Side-chain swaps in a minibinder against a 5'-3' exonuclease

The target is a 5'-3' exonuclease from the Terrabacteria group, or possibly one domain of it. Its binding site is mostly helical, mixing hydrophobic side chains with polar and acidic ones, and includes a few loop residues.

Target sequence: MGKLILIDGNSIANRAFYALPLLTNEKGIYTNAVYGFAMMLNNVLENEKPDHVLVAFDAGKTTFRHQTFKGYKGGRQKTPSELSEQFPFIRELLDAYDIPHYELKDYEADDIIGTLAKKAEQDKLETIIITGDRDLTQLASEQTTVYITRKGITDMEKKHT

The starting binder has 63 residues and three helices: QYSPEFREAFKILNLIARDGAANVSRRNMRRLIRLMRKMRKSREGRVVTRLFRLYVKIIGPPQ

All structures and binding effects described here are computed, not measured. Each trial makes its swaps in the binder that is the running best, initially the starting design.

True or false: with Leu54→Trp and Lys57→Thr, the binder no longer binds as well as the running best? True, it is predicted to bind less well. In helix 3, Leu54 rests against target Glu92 and Leu93, while Lys57 forms a salt bridge with that glutamate. Threonine gives up the charge and tryptophan may crowd the site, but the variant cannot be placed reliably, so this is inference.

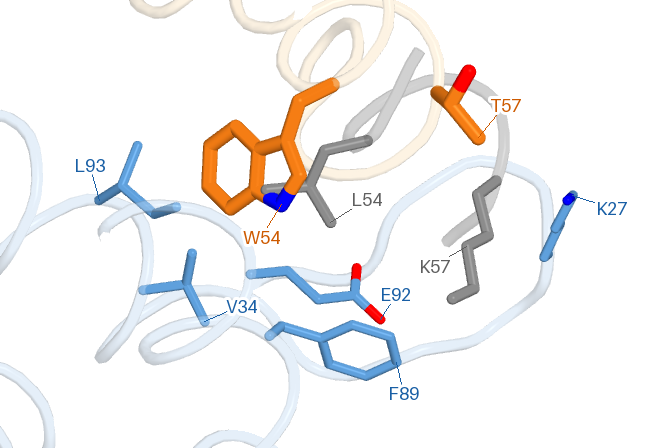
Leu54→Trp and Lys57→Thr near target Glu92 and Leu93, with old side chains gray, new ones orange and target residues blue. In every panel, a dashed line is a polar contact in that particular model; the text counts only contacts that most of the models share.

Is Tyr2→His with Lys57→Ser an upgrade? No, it is predicted to be a large downgrade. Tyr2, in the binder's opening loop, hydrogen-bonds to target Asn42 and touches Glu46. No dependable arrangement emerges for the variant, but histidine may not reach as far, and serine cannot keep the salt bridge to target Glu92.

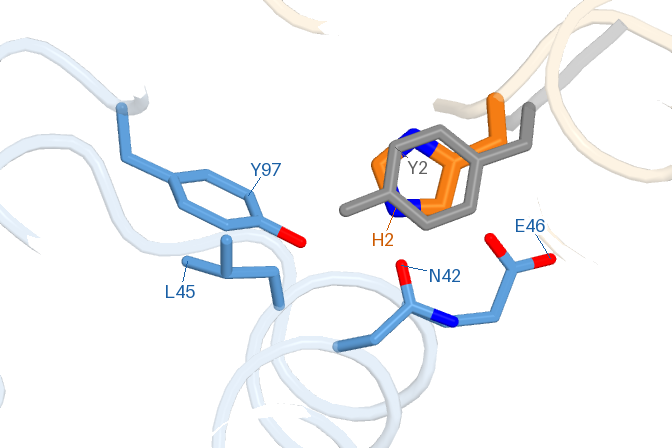
Tyr2→His near target Asn42, Leu45 and Glu46.

What happens to binding if we go with Phe10→Trp and Leu54→Lys? Predicted binding gets much weaker. Phe10, in helix 1, lies against target Asn42. The new contacts are uncertain, but extra ring bulk could clash there, and lysine may be a poor partner for the target's hydrophobic Leu93.

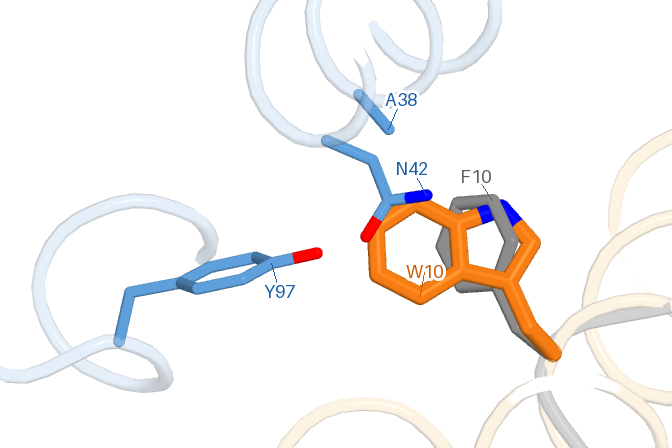
Phe10→Trp, overlaid on the earlier pose, near target Ala38, Asn42 and Tyr97.

Is binding enhanced by Phe10→Tyr with Arg50→Ala? No, it is predicted to be greatly diminished. Arg50, in helix 3, hydrogen-bonds to the backbone of target Ala96 and pairs with the acidic Asp98. Alanine's methyl group can do neither, although without a settled pose the added hydroxyl at position 10 remains a suspect too.

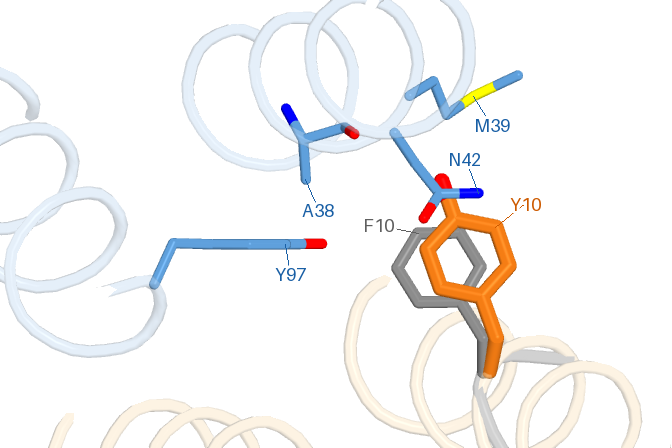
Phe10→Tyr, overlaid on the earlier pose, near target Ala38, Met39 and Asn42.

Would you expect Ala17→Glu and Ile59→Leu to help the binder engage the target? No, they are expected to hinder it. Ala17 in helix 1 meets target Tyr35, and Ile59 in helix 3 meets target Asn25. A negative charge may sit poorly beside the aromatic ring, but the variant's placement is too uncertain to tell.

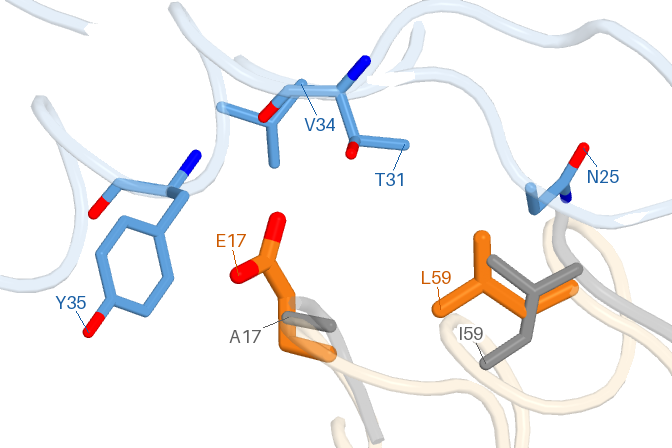
Ala17→Glu and Ile59→Leu near target Asn25 and Tyr35.

Can the variant with Phe10→Trp and Tyr55→Leu out-bind the running best? No, it is predicted to fall far short. Tyr55, in helix 3, only grazes target Val34, Ala38 and Leu93. Leucine might leave a gap there while tryptophan crowds target Asn42, though no trustworthy pose confirms either idea.

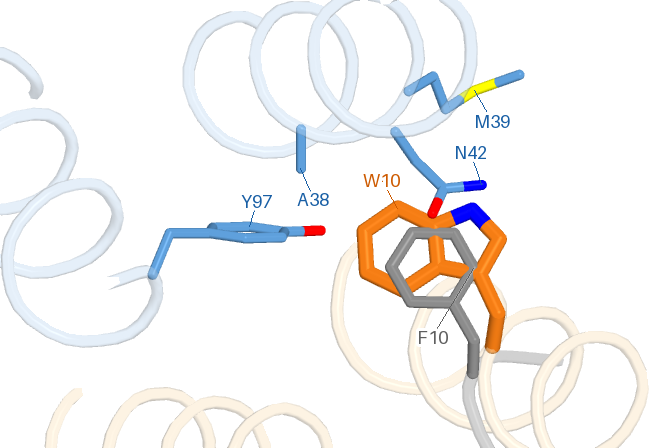
Phe10→Trp near target Ala38, Met39, Asn42 and Tyr97.

True or false: with Asn14→Phe and Arg43→Asp, the binder no longer binds as well as the running best? True, it is predicted to bind far less well. Asn14 in helix 1 touches target Tyr35, and Arg43 in helix 3 hydrogen-bonds to the backbone of target Tyr97. The new geometry is unresolved, but phenylalanine adds bulk, and aspartate may be repelled by the target's nearby Asp98.

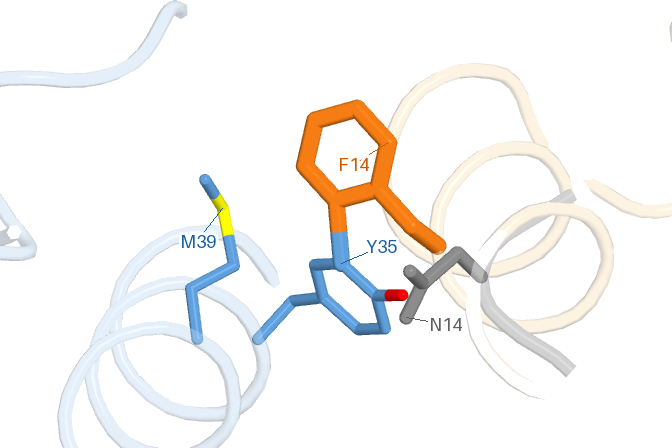
Asn14→Phe near target Tyr35 and Met39.

Is Gly20→Ser an upgrade? No, the prediction makes it more of a sidegrade. This loop position makes no lasting contact with the target as either residue, which probably explains the indifference. The starting design remains the running best.

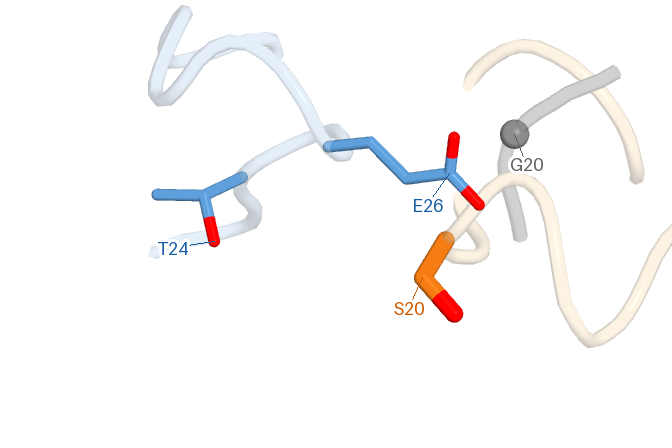
Gly20→Ser with target Thr24 and Glu26.

What happens to binding if we go with Arg50→Tyr? Predicted binding improves, and the swap is carried forward. Where arginine reaches target Ala96 and Asp98, tyrosine lies against target Phe89, Glu92 and Leu93, hydrogen-bonding to Glu92 and the Phe89 backbone. The binder shifts, so its Arg46 takes over the bond to target Ala96 while its Leu51 leaves target Ala96 and Tyr97. A ring offering both packing and a hydroxyl seems to outweigh the losses.

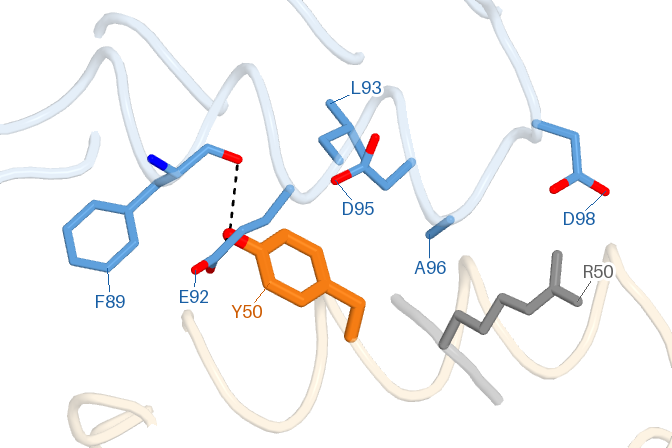
Arg50→Tyr near target Phe89, Glu92, Leu93, Ala96 and Asp98.

Is binding enhanced by Val47→Ile with Tyr50→Arg? No, it is predicted to be diminished, and neither swap is kept. Arg50 regains its earlier partners as the pose shifts, at the cost of the tyrosine's contacts. In helix 3, Val47 touches target Ala96 and Tyr97, whereas Ile47 touches only Tyr97. Undoing the previous gain may be explanation enough, so isoleucine's own effect is unclear.

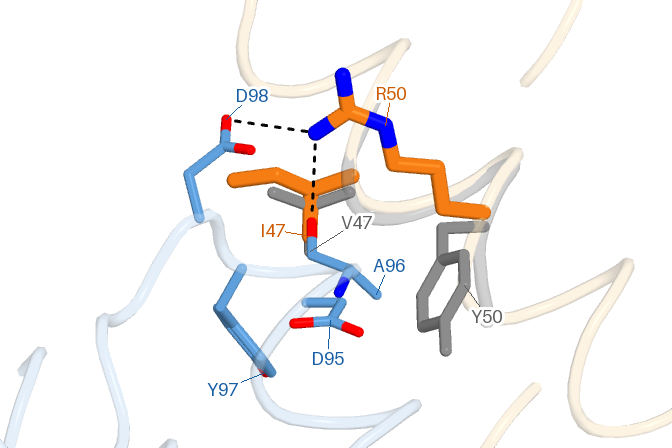
Val47→Ile and Tyr50→Arg near target Ala96, Tyr97 and Asp98, with the old binder overlaid on the new pose.

Would you expect Ile59→Phe to help the binder engage the target? No, it is expected to hinder engagement severely, and it is dropped. In the Tyr50 design, Ile59 just brushes target Phe89 and Glu92. A rigid ring may not fit this particular arrangement, but the variant has no reliable pose to show why.

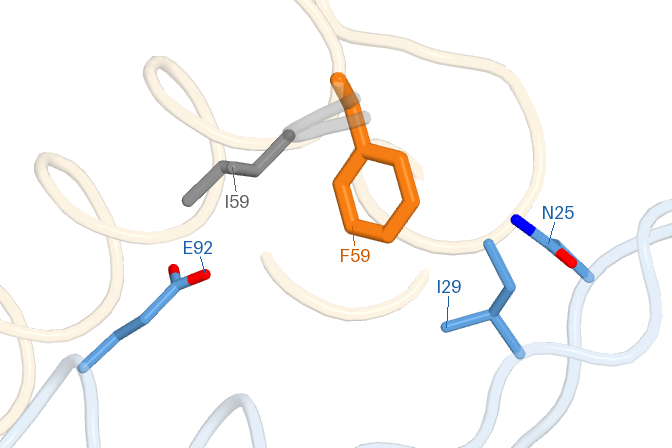
Ile59→Phe near target Asn25, Ile29 and Glu92.

Can the variant with Phe10→Ile and Tyr50→Arg out-bind the running best? Yes, it is predicted to, and both swaps are kept. Phe10 touches target Ala38 and Asn42, while Ile10 keeps only Asn42. The pose shifts, returning binder Arg50 to target Ala96 and Asp98, and binder Leu51 to target Ala96 and Tyr97. This variant differs from the start only by Ile10, which therefore earns the credit. A smaller side chain may let the helices seat better, though the contacts do not establish that.

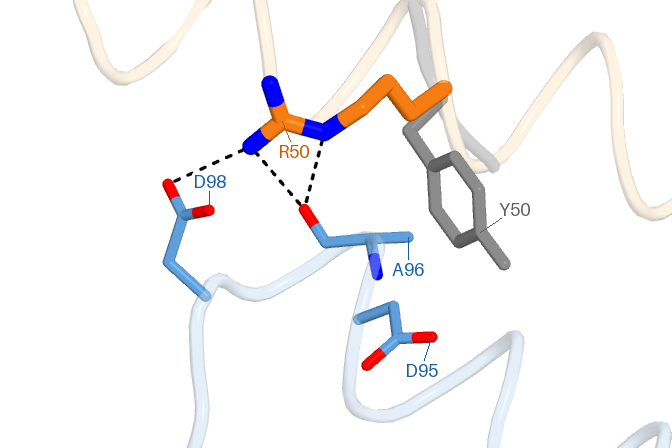
Tyr50→Arg near target Asp95, Ala96 and Asp98, with the old binder overlaid on the new pose.

True or false: with Phe6→Tyr and Ile59→Phe, the binder no longer binds as well as the running best? False; it is predicted to bind better, and both swaps stay. Position 6, in helix 1, skims target Tyr97 before and after. Ile59 sits loosely by target Asn25, Glu26 and Thr31, whereas Phe59 settles against Thr31, Val34 and Tyr35. Binder Ile58 also gains contact with target Thr31 and Val34. The ring that fared badly in the Tyr50 design may find room in this pose, although Tyr6 could contribute too.

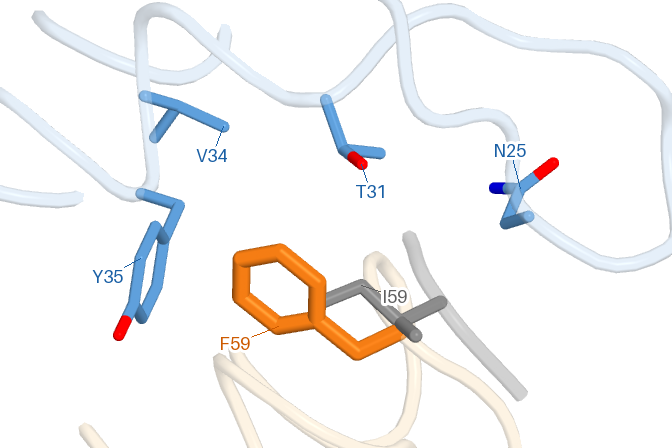
Ile59→Phe near target Thr31, Val34 and Tyr35.

Is Ile33→Tyr with Ile58→Leu an upgrade? Yes, a predicted upgrade, and it becomes the running best. Position 33, in helix 2, has no persistent target contact either way. In helix 3, Leu58 keeps isoleucine's backbone hydrogen bond to target Asn25 and its packing against Val34 and Phe89, but loses Thr31. Binder Phe59 also lets go of target Val34. These contacts do not explain the gain, and neither swap is tested alone.

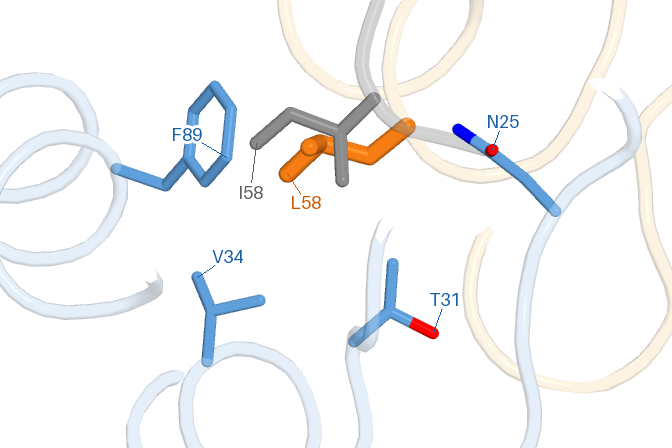
Ile58→Leu near target Asn25, Thr31, Val34 and Phe89.

What happens to binding if we go with Val47→Tyr and Lys57→Ser? Predicted binding gets much weaker, so the running best stands. Tyr47 trades valine's packing against target Tyr97 for a hydrogen bond and contact with Asp98. Ser57 loses the salt bridge to target Glu92 and the backbone bond to Asn25, and binder Arg50 loses its bond to target Ala96. The gains, including a bond from binder Asn14 to target Asn42, apparently cannot compensate.

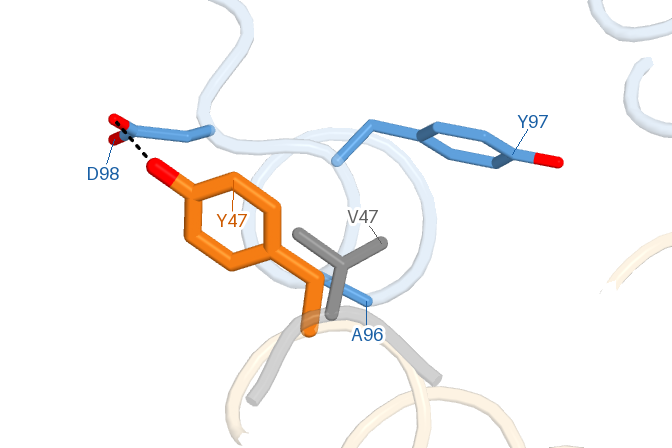
Val47→Tyr near target Ala96, Tyr97 and Asp98.

Is binding enhanced by Asn14→Ser with Ala17→Ile? No, it is predicted to be diminished, and both swaps are dropped. Asn14 rests against target Met39, whereas the shorter serine only grazes target Asn42. Ile17 meets target Tyr35 as alanine does, but binder Leu58 loses target Val34. Either lost reach or added bulk could be responsible.

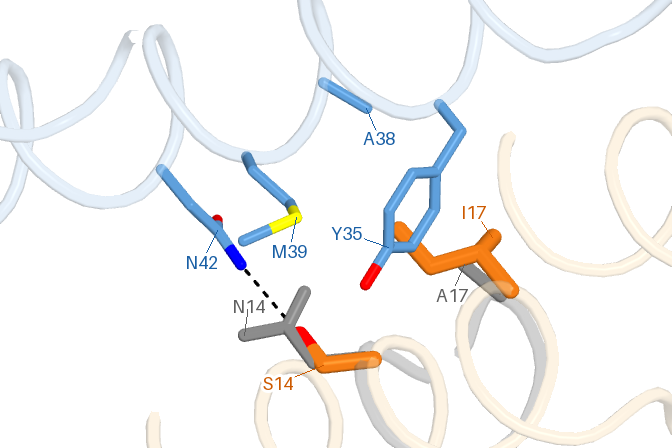
Asn14→Ser and Ala17→Ile near target Tyr35, Met39 and Asn42.

The overall best carries Phe6→Tyr, Phe10→Ile, Ile33→Tyr, Ile58→Leu and Ile59→Phe. It is predicted to bind far better than the start, with a confidently modelled interface.

Final sequence: QYSPEYREAIKILNLIARDGAANVSRRNMRRLYRLMRKMRKSREGRVVTRLFRLYVKLFGPPQ

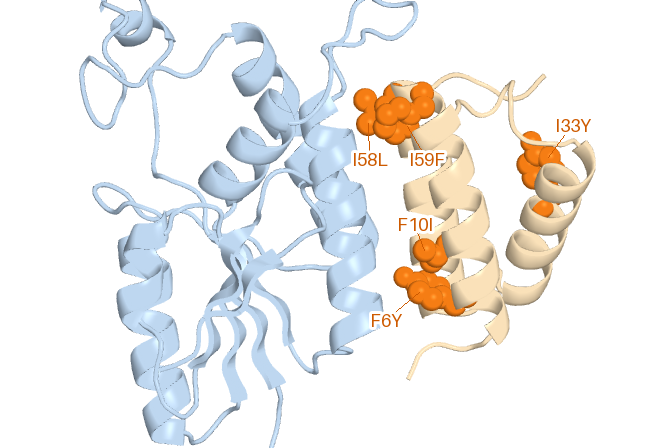
The final complex, with the target pale blue, the binder pale orange and side chains that differ from the start as orange spheres.

For this target, the predictions favor a binder whose helix 3 combines hydrophobic packing with positive charges. Binder Val47, Leu51, Leu54 and Tyr55 cover target Leu93, Ala96 and Tyr97, while binder Leu58 and Phe59 cover target Thr31, Val34, Tyr35 and Phe89. Binder Arg43 and Arg50 pair with target Asp98, and binder Lys57 with target Glu92. Tyrosine also serves at position 50, in a shifted pose. In helix 1, the favored design pairs Arg7 with target Glu46, sets Asn14 against target Met39 and Ala17 and Arg18 against target Tyr35, and has isoleucine rather than phenylalanine at position 10.

The predictions argue against enlarging binder position 10, replacing Leu54 with a bulky or charged residue, or removing the positive charge at 43 or 57, although these warnings come from paired swaps. They also disfavor Phe59 in the Tyr50 design, so a ring at that position appears to need a pose that suits it.